Designing an antibody against an anti-sigma factor antagonist

The target was an anti-sigma factor antagonist from an Anaerolineales bacterium. Its binding site was mostly helical, with hydrophobic side chains, arginines, an acidic stretch and some adjoining loops.

Target sequence: MDIQIKQIDNIIIAHISGELNQKTSPALQERLIPLIQPDCKILLEMSNLSSLSSAGLRILLLLYRQINAGQGQVVLAGLTEMVEDTMSITGFLTFFTAYKTLDEGIAALRHNLIT

Starting antibody Fv: VH: QVQLPESGPRLVKPSETLSLTCSVSGESISSSLSYWTWIRQHPGKGLEWIGNINDEELAIYSPSLKTRLTISIDTSKNQFYLRLNSATAADTAVYYCARLDNPYDSSGGLYYLMDVWGQGTTVTVSS VL: DIVMTQSPLSLPVTPGEPASISCRSSQSVLSKGGRNYLDWYLQKPGQSPQLLIYLASNRFSGVPDRFSGSGSGTYFTLKISRVEAEDVGVYYCMQGINALRTFGQGTKVEIK

A model of the two together, with the target as the first chain:
């Protein structure tokens, strides 16, 4: 699993690639938790994420809860069909707004259109 | 061997709260991302899904019951609960708890199976 | 809600003969990832339901190979190649696409 962090204005963009599972979740947590600040805006770009396990879902929920506790916002972009299925059948799409493209996610965070 | 006995009052008066407990044995509720599920069956009728909850307290409810419904979980007691407010005669049913299991998910993607069911408990709502 | 409609609702059978039950959904249960989130359950008399088939066509552990499931999208079939006396009960289809679940109304299979 590879994680590349970029920033556009006040938006942190995490490009996540490979597989998110029990083995790889600790690395995602280590990279993203320090970036969580009050009122933060984070976009998870997931177009190169090929699989998402139950352990991966636990880490995404952890990130959501920590970001939300600080009045921040987190959105997803570019879900693959398999990852989208996983999030749909588990009810995780009730917590996350997912955009088809990176640009749509950025636009939403700039205009505070998430909730 | 996982078992899911249901317990609670068998008779509930109209307008009162229907409350049931499912006690999980043979497995820890927090050992997986399984969903812990309530299902009911009205007299002479088919099955109706009520809702489910996981150990992270993510609860998903049937839209028709959502306004009266609370499902909760206590991982320290290995139990999950059904609370249905403002009971009416229409809530008379056999109530089941069930495990919605998430088997090994490494390469095939995540999916759920309702593979273990309780024996059911009859609740009558009547004055 | 996705409405699940079973046919027939009552199915008298002779032991040794085949049986077939259909299930139709008001919306597709085929995901973008190519999975049909459609399961089949059997409730034998006086018992709790038990899982037979998951994801349209996969037999659950311990289910005899005389049971088979097929279909995609909005139309599904459960087949019993040769009915045995132990197969009596009410059969339910259930969909689970999008985390909400709905059952069909049930098909009662009984020996005539």
């Amino acid at each position: 699993m590879d994680i590349q962090i970029k920033q556009i204005d006040n938006i942190i963009i995490a490009h996540i690639s490979g597989e998110l599972n029990q083995k790889t979740s600790p690395a995602l947590q280590e990279r993203l938790i320090p970036l969580i600040q009050p009122d933060c805006k984070i976009l998870l770009e997931m177009s190169n994420l090929s699989s998402l396990s139950s352990a991966g879902l636990r880490i995404l929920l952890l990130l959501y809860r920590q970001i939300n506790a600080g009045q921040g916002q987190v959105v997803l972009a570019g879900l693959t069909e398999m990852v989208e299925d996983t999030m749909s059948i588990t009810g995780f799409l009730t917590f996350f707004t997912a955009y088809k493209t990176l640009d749509e996610g950025i636009a939403a965070l700039r205009h505070n259109l998430i909730t | 061997q996982v078992q899911l006995p249901e317990s609670g009052p068998r008779l509930v008066k109209p307008s009162e709260t229907l409350s049931l407990t499912c006690s999980v044995s043979g497995e820890s509720i927090s050992s997986s991302l399984s969903y812990w599920t309530w299902i009911r069956q009205h007299p002479g009728k088919g099955l109706e899904w009520i809702g489910n909850i996981n150990d992270e307290e993510l609860a998903i409810y049937s839209p028709s019951l959502k306004t009266r419904l609370t499902i909760s979980i206590d991982t320290s007691k290995n139990q999950f609960y059904l609370r249905l407010n403002s009971a009416t005669a229409a809530d008379t049913a056999v109530y089941y708890c069930a495990r919605l299991d998430n088997p090994y998910d490494s390469s095939g993607g995540l999916y759920y199976l309702m593979d273990v069911w309780g024996q059911g408990t009859t609740v009558t709502v009547s004055s | 809600d996705i409405v699940m409609t079973q046919s027939p609702l009552s199915l008298p059978v002779t032991p040794g003969e085949p049986a077939s039950i259909s299930c139709r959904s008001s919306q597709s249960v085929l995901s973008k990832g190519g999975r049909n989130y459609l399961d089949w359950y059997l409730q034998k008399p006086g018992q709790s339901p038990q899982l037979l088939i998951y994801l349209a066509s996969n037999r659950f552990s311990g289910v005899p190979d005389r049971f088979s499931g097929s279909g995609s999208g909005t139309y599904f079939t459960l087949k019993i190649s040769r009915v045995e006396a132990e197969d009596v009960g009410v059969y339910y289809c259930m969909q689970g696409i999008n985390a909400l679940r709905t059952f069909g109304q049930g098909t009662k299979v009984e020996i005539k």

All structures and changes in binding were computed rather than measured. Antibody residues are marked HC for the heavy chain or LC for the light chain and numbered sequentially along each; unmarked residues belong to the target. Each round started from the baseline, the best design so far.

Round 1 tried HC Ser32Ala + HC Glu56Arg + HC Asp105Lys + LC Asn98Ser. HC Glu56 had formed salt bridges with Arg58 and Arg65, while HC Asp105 hydrogen-bonded to Ser54. Under these substitutions, predicted binding was far worse. No reliable complex emerged. The charge reversals were plausible causes, especially the one setting an arginine against target arginines.

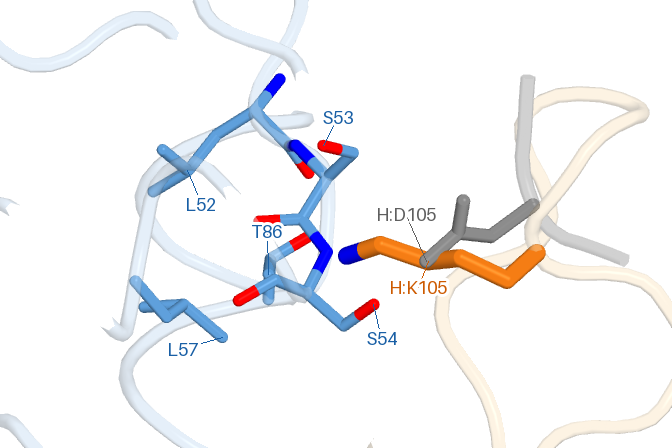
HC Asp105Lys is overlaid on the earlier pose near Ser53 and Ser54, with the old side chain gray, the new one orange and target residues blue. These views use one predicted model apiece and draw its polar contacts as dashes; a bond that most other predictions lack is treated as absent in the text.

Round 2 combined HC Leu33Gly + HC Glu56Leu + LC Tyr37Phe + LC Ala99Gly. Besides the salt-bridging glutamate, this replaced HC Leu33, which rested on Ser54 and Arg58, and LC Tyr37, on Ile89. In simulations, the variant was predicted to bind about as favorably as the baseline, which was kept. HC Leu56 lay against Arg58 and Leu61, and LC Gly99 made a backbone hydrogen bond with Ser88, but HC Gly33 only grazed Ser54. Gains and losses may have canceled.

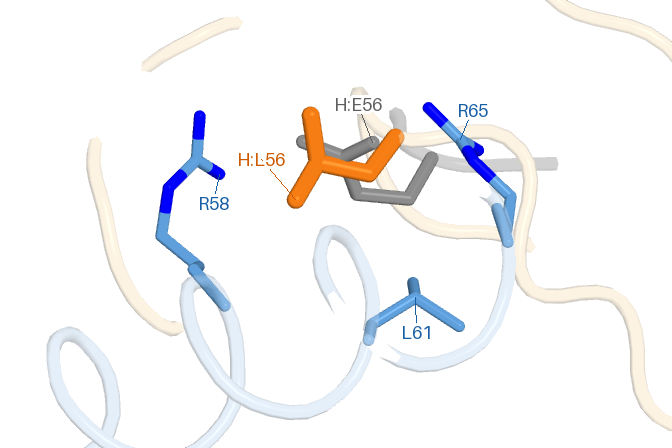
HC Glu56Leu is shown with Arg58, Leu61 and Arg65.

Round 3 introduced HC Ile60Lys + HC Tyr111Phe + LC Lys32Leu + LC Tyr37His. LC Lys32 had touched Glu81 and paired with Glu84, LC Tyr37 met Ile89, and the two HC residues made only glancing contact. Once these changes were made, the binder was expected to grip far more loosely. It could not be placed with confidence, though losing a positive charge beside the acidic stretch may have contributed.

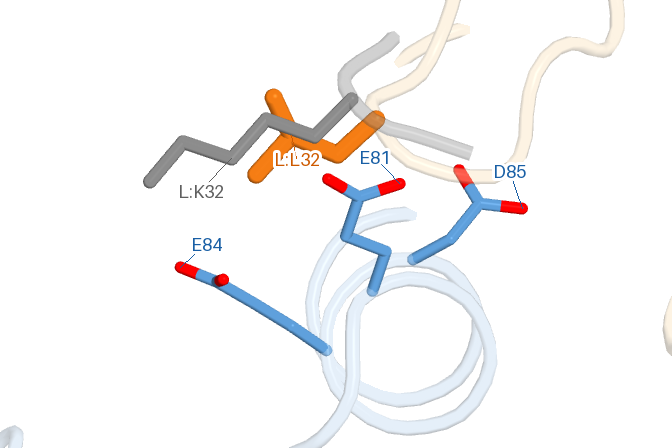
LC Lys32Leu is shown with Glu81, Glu84 and Asp85.

Round 4 made HC Leu33Phe + HC Tyr35Glu + HC Tyr112Ala. Both tyrosines had engaged Thr90, HC Tyr35 by hydrogen-bonding to its backbone and HC Tyr112 by packing. Predicted binding afterward was much weaker. There was no dependable pose to inspect, but removing both rings around Thr90 probably cost close packing.

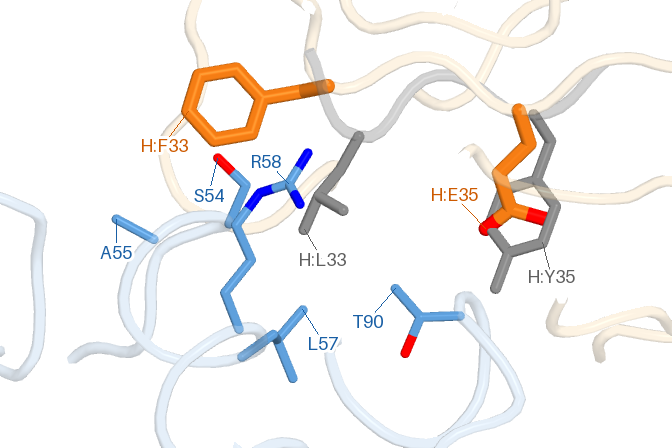
HC Leu33Phe + HC Tyr35Glu are overlaid on the earlier pose near Ser54, Arg58 and Thr90.

Round 5 tried HC Glu56Leu + HC Leu58Phe + LC Arg101Tyr. HC Glu56 had paired with Arg58 and Arg65, HC Leu58 touched Phe92 and Phe95, and LC Arg101 grazed Ile89. Under this set, modelled binding was better, and the variant became the baseline. HC Leu56 packed against Arg58, Leu61 and Leu62 and kept its backbone hydrogen bond to Arg65. HC Phe58 reached Leu61, Tyr64, Arg65 and Phe95, while LC Tyr101 stayed peripheral. Broader hydrophobic coverage by the second HC binding loop seemingly outweighed the lost salt bridges, although no substitution was tested alone.

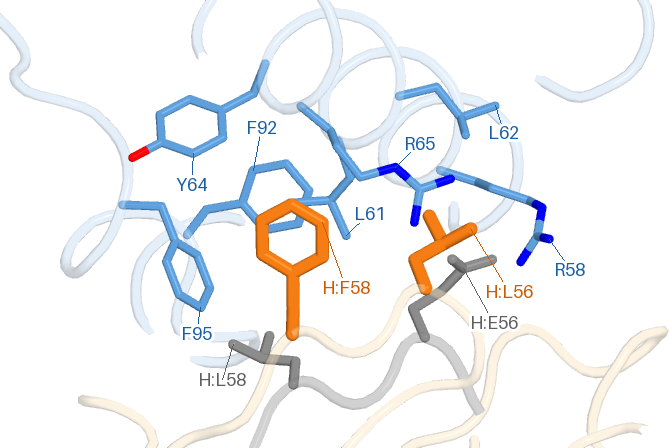
HC Glu56Leu + HC Leu58Phe are shown with Arg58, Leu61, Leu62, Tyr64, Arg65 and Phe95.

Round 6 combined HC Asp55Trp + HC Ile60Leu + HC Gly109Ala + LC Lys32Arg. HC Asp55 had formed a salt bridge with Arg58, as had LC Lys32 with Glu84. In simulations, this variant was predicted to bind less favorably than the baseline. LC Arg32 preserved its bridge and HC Leu60 added contact with Phe95, but HC Trp55 hardly met Arg58, and HC Leu33 lost that arginine too. Reduced contact with Arg58 was the likely cost.

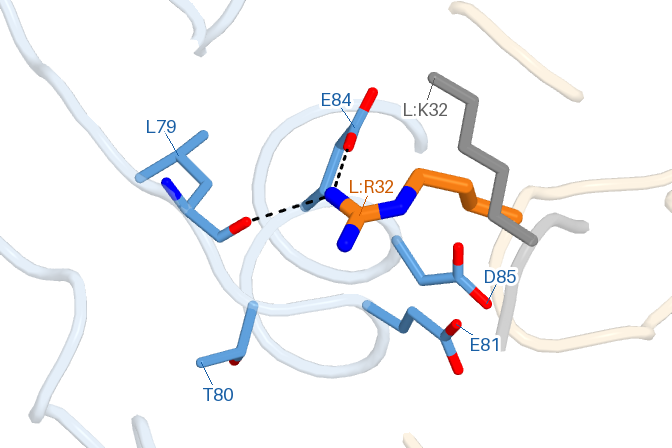
LC Lys32Arg is shown with Leu79, Glu81 and Glu84.

Round 7 made HC Gly108Leu + LC Tyr37Phe. The glycine had skimmed Met82, and the tyrosine rested on Ile89. With both changes made, the predicted grip was about as tight as before, and the baseline stayed. Both contacts persisted, suggesting that the ring at LC position 37 did its job without a hydroxyl.

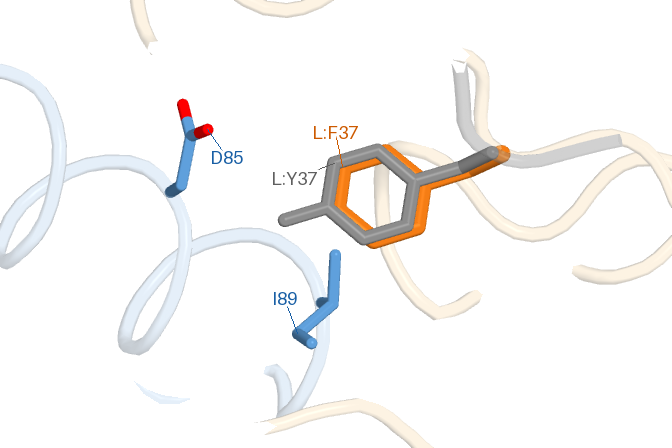
LC Tyr37Phe is shown with Asp85 and Ile89.

Round 8 introduced HC Ser32Ala + HC Tyr35Arg + HC Leu110Asp + LC Arg35Leu. HC Tyr35 had hydrogen-bonded to Thr90, and HC Leu110 lay against Ser54 and Thr86. Computed binding afterward was far weaker. HC Arg35 scarcely reached Thr90, while HC Asp110 gained a hydrogen bond to Thr86 but left Ser54. Drawing a charge out of water is costly, and that bond may not have repaid it.

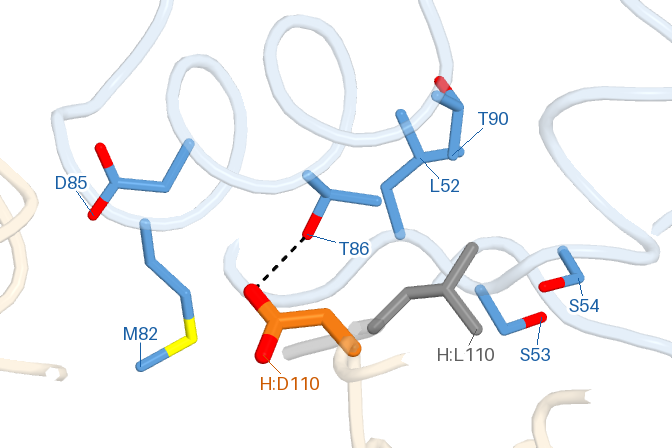
HC Leu110Asp is shown with Ser54, Met82, Asp85 and Thr86.

Round 9 tried HC Leu56Glu + LC Ile97Thr + LC Ala99Gly. HC Leu56 had covered Arg58, Leu61 and Leu62, with both LC residues near Ser88. Under these substitutions, predicted binding was worse. The restored glutamate paired with Arg58 but lost both leucines, while the LC residues made backbone hydrogen bonds to Ser88. This again suggested that nonpolar contact mattered more than charge pairing at HC position 56.

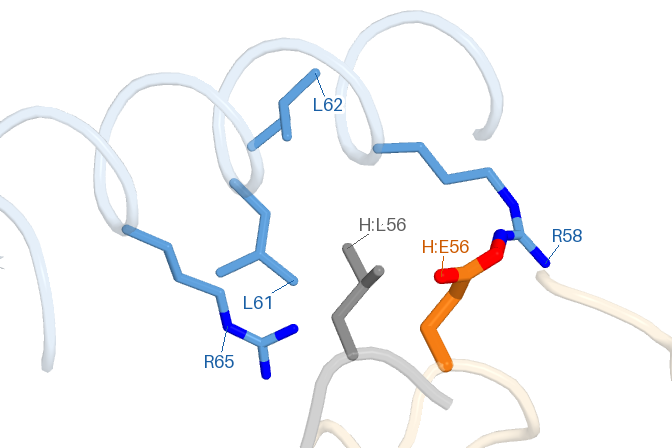
HC Leu56Glu is shown with Arg58, Leu61, Leu62 and Arg65.

Round 10 combined HC Ser107Arg + HC Tyr112Phe + LC Gly96Arg + LC Ala99Gly. HC Tyr112 had leaned on Thr90, and the others only brushed the target. Simulations predicted that the variant would bind more favorably, and it became the baseline. HC Phe112 added Leu57, and LC Gly99 bonded backbone to backbone with Ser88, although HC Tyr35 lost its hydrogen bond. Neither arginine made substantial contact. The less polar ring may have helped; the Ser88 bond had also appeared in variants that did not improve.

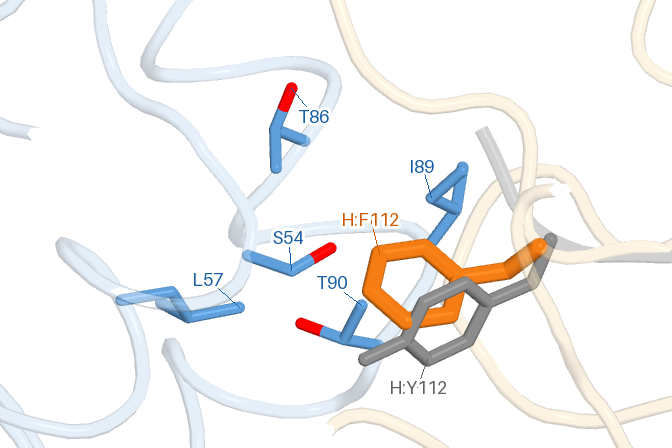
HC Tyr112Phe is shown with Leu57, Ile89 and Thr90.

Round 11 made HC Leu33Tyr + HC Glu57Gly. HC Leu33 had touched Ser54, Ala55 and Arg58, whereas HC Glu57 had no lasting contact. Once both were changed, the binder was predicted to grip more tightly, making it the new baseline. HC Tyr33 kept those partners and added Gln22. HC Asn54 and HC Phe58 gained Phe92, though HC Leu56 lost Leu61 and HC Phe112 lost Leu57. The tyrosine's reach, the glycine's freedom to let its loop settle, or both could have been responsible.

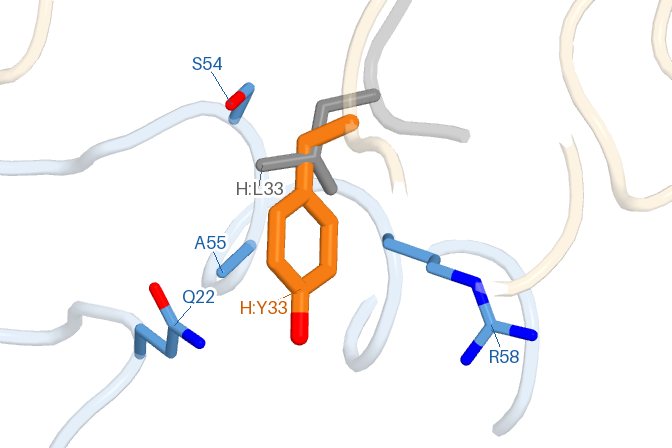
HC Leu33Tyr is shown with Gln22, Ser54, Ala55 and Arg58.

Round 12 introduced HC Tyr33Ile + HC Phe112Leu + LC Arg35Tyr. HC Tyr33 had spanned Gln22, Ser54, Ala55 and Arg58; HC Phe112 met Ser54, Ile89 and Thr90; and LC Arg35 touched Met82. Predicted binding afterward was about the same, so the baseline stood. HC Ile33 nearly lost contact and HC Leu112 left Ser54, but new hydrogen bonds from HC Asp105 to Ser53 and Ala55 may have compensated.

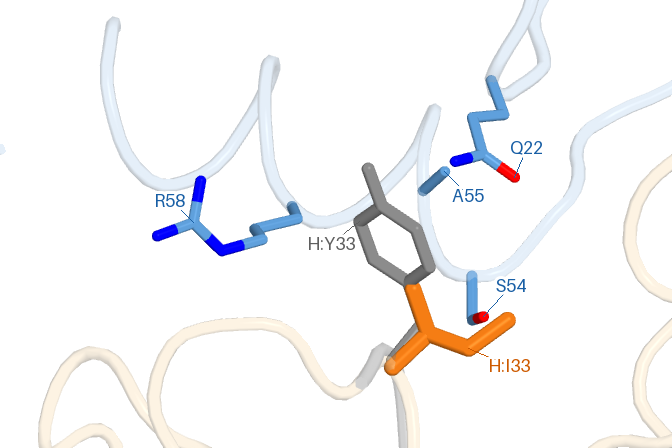
HC Tyr33Ile is shown with Gln22, Ser54, Ala55 and Arg58.

Round 13 tried HC Tyr33Trp + HC Leu56Gly + HC Phe112Leu. Alongside the same two rings, this replaced a leucine resting on Arg58 and Leu62. Under this set, computed binding was far worse. HC Trp33 missed Gln22, HC Gly56 kept only its backbone bond to Arg65, and HC Tyr35 and HC Asn54 lost Phe92. Since HC Leu112 had been tolerated in round 12, the missing side chain at HC position 56 was a likelier cause, perhaps with the bulky tryptophan.

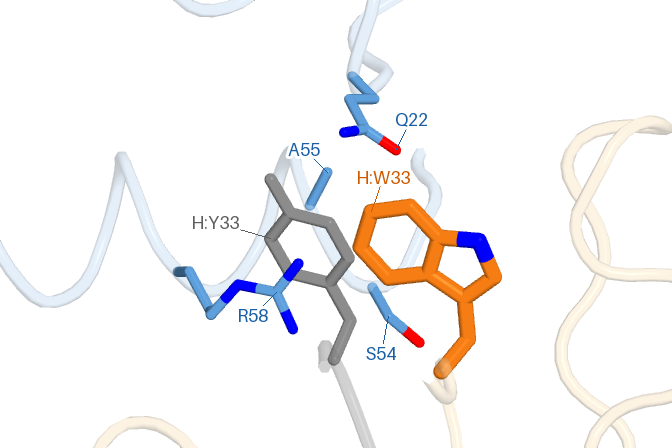
HC Tyr33Trp is shown with Gln22, Ser54, Ala55 and Arg58.

Round 14 combined HC Asn102Ala + LC Gly33Tyr. The asparagine had grazed Ser54, and the glycine had skimmed Glu81, Met82 and Asp85. In simulations, the variant was predicted to bind about as favorably as the baseline and was not kept. LC Tyr33 packed against the glycine's neighbors, but LC Lys32 lost its salt bridge and LC Arg35 left Met82, apparently an even trade.

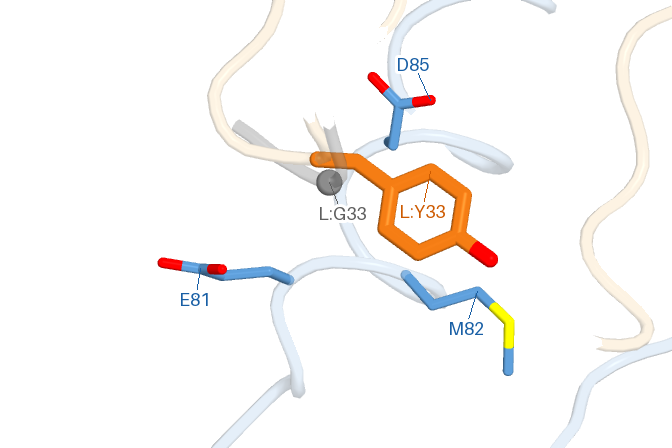
LC Gly33Tyr is shown with Glu81, Met82 and Asp85.

Round 15 made HC Gly108Ala + LC Arg35Gln + LC Tyr37Trp. The glycine had no stable partner, the arginine touched Met82, and the tyrosine met Ile89. With these changes made, the modelled grip was about as tight as before, and the baseline remained. LC Gln35 lost Met82, suggesting that contact was dispensable, while LC Trp37 still supplied a ring against Ile89.

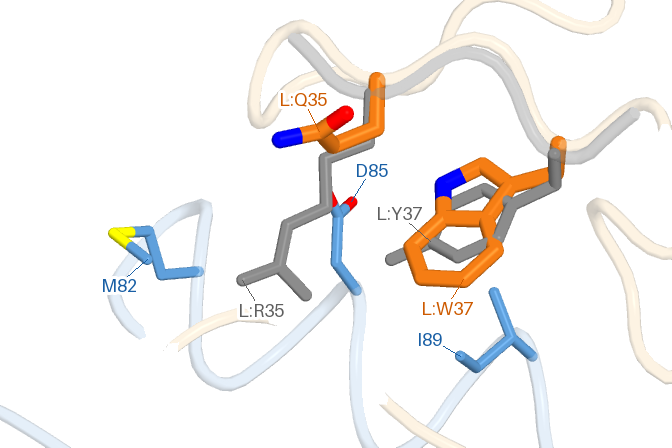
LC Tyr37Trp + LC Arg35Gln are shown with Met82, Asp85 and Ile89.

Round 16 introduced HC Leu56Tyr + HC Ile60Asn + LC Arg35Tyr + LC Ile97Lys. HC Leu56 had contacted Arg58, Leu62 and Arg65, while HC Ile60 covered Gly91, Phe92 and Phe95. Predicted binding afterward was weaker. HC Tyr56 gained Leu61 and Phe92 but lost Leu62 and Arg65, and HC Asn60 exchanged its packing for a hydrogen bond to the Thr90 backbone. HC Tyr33 also lost Gln22 and Arg58. The new contacts probably fell short of the packing they replaced.

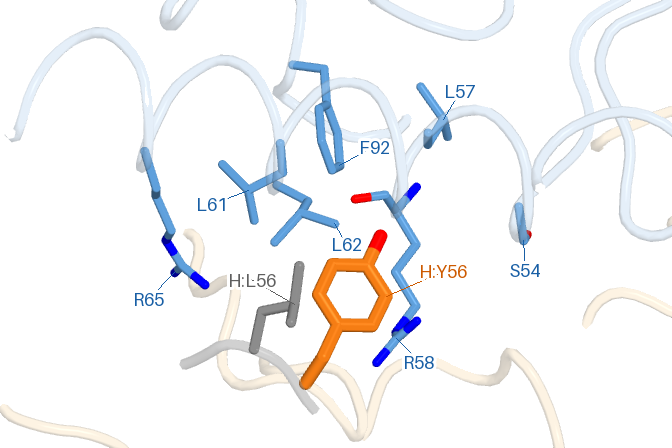
HC Leu56Tyr is shown with Arg58, Leu61, Leu62, Arg65 and Phe92.

Round 17 tried HC Tyr33Leu + HC Phe58Leu, restoring two starting residues. The tyrosine had covered Gln22, Ser54, Ala55 and Arg58, and the phenylalanine Leu61, Tyr64, Arg65, Phe92 and Phe95. Under this pair, predicted binding was far worse. HC Leu33 shifted to Leu57, Arg58 and Leu61, while HC Leu58 lost Arg65 and Phe92. Because round 12 had tolerated losing HC Tyr33, the ring at HC position 58 seemed the greater loss.

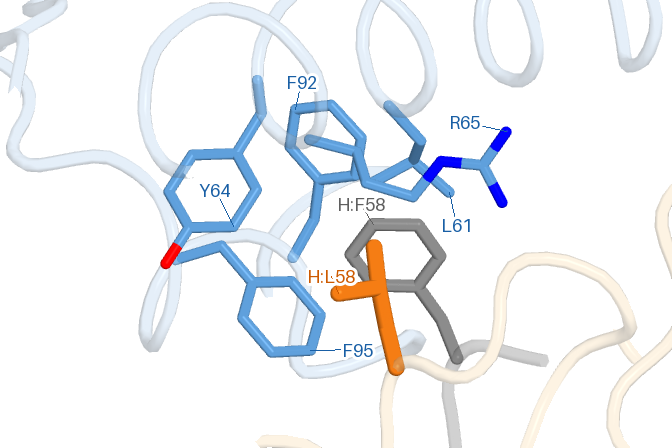
HC Phe58Leu is shown with Leu61, Tyr64, Arg65, Phe92 and Phe95.

The best design came from round 11 and carried the substitutions of rounds 5, 10 and 11. It was predicted to bind far better than the start, with a confidently modelled interface.

Final sequence: VH: QVQLPESGPRLVKPSETLSLTCSVSGESISSSYSYWTWIRQHPGKGLEWIGNINDLGFAIYSPSLKTRLTISIDTSKNQFYLRLNSATAADTAVYYCARLDNPYDSRGGLYFLMDVWGQGTTVTVSS VL: DIVMTQSPLSLPVTPGEPASISCRSSQSVLSKGGRNYLDWYLQKPGQSPQLLIYLASNRFSGVPDRFSGSGSGTYFTLKISRVEAEDVGVYYCMQRINGLYTFGQGTKVEIK

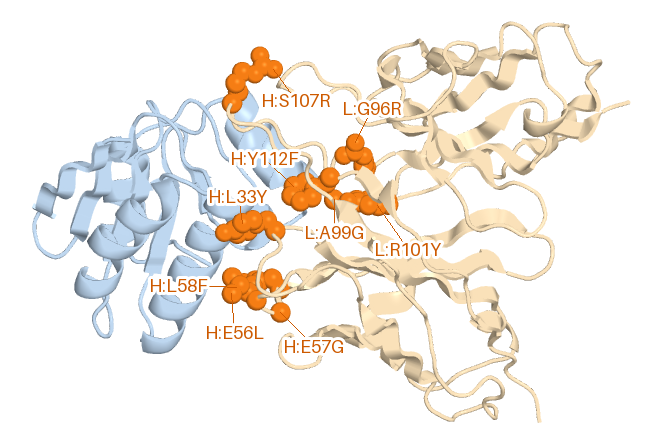
The final complex is shown with the target pale blue, the binder pale orange and side chains that differ from the start as orange spheres.

Although substitutions always came in groups, the predictions favored a hydrophobic heavy-chain core: leucine at HC position 56 against Arg58 and Leu62, phenylalanine at HC position 58 among Leu61, Tyr64, Phe92 and Phe95, and isoleucine at HC position 60 beside Gly91. They also favored HC Tyr35, HC Leu110 and a sizable nonpolar residue at HC position 112 around Thr86, Ile89 and Thr90. HC Tyr33 extended the interface to Gln22 but was replaceable in one combination, and LC position 37 accepted tyrosine, phenylalanine or tryptophan against Ile89.

Around that core, the predictions favored keeping HC Asp55 opposite Arg58 and, less certainly, a positive residue at LC position 32 near Glu84. They argued against combinations that shrank HC positions 56 or 58, faced the target's arginines with positive charge, or put charged or small polar side chains at HC positions 35, 60 and 110.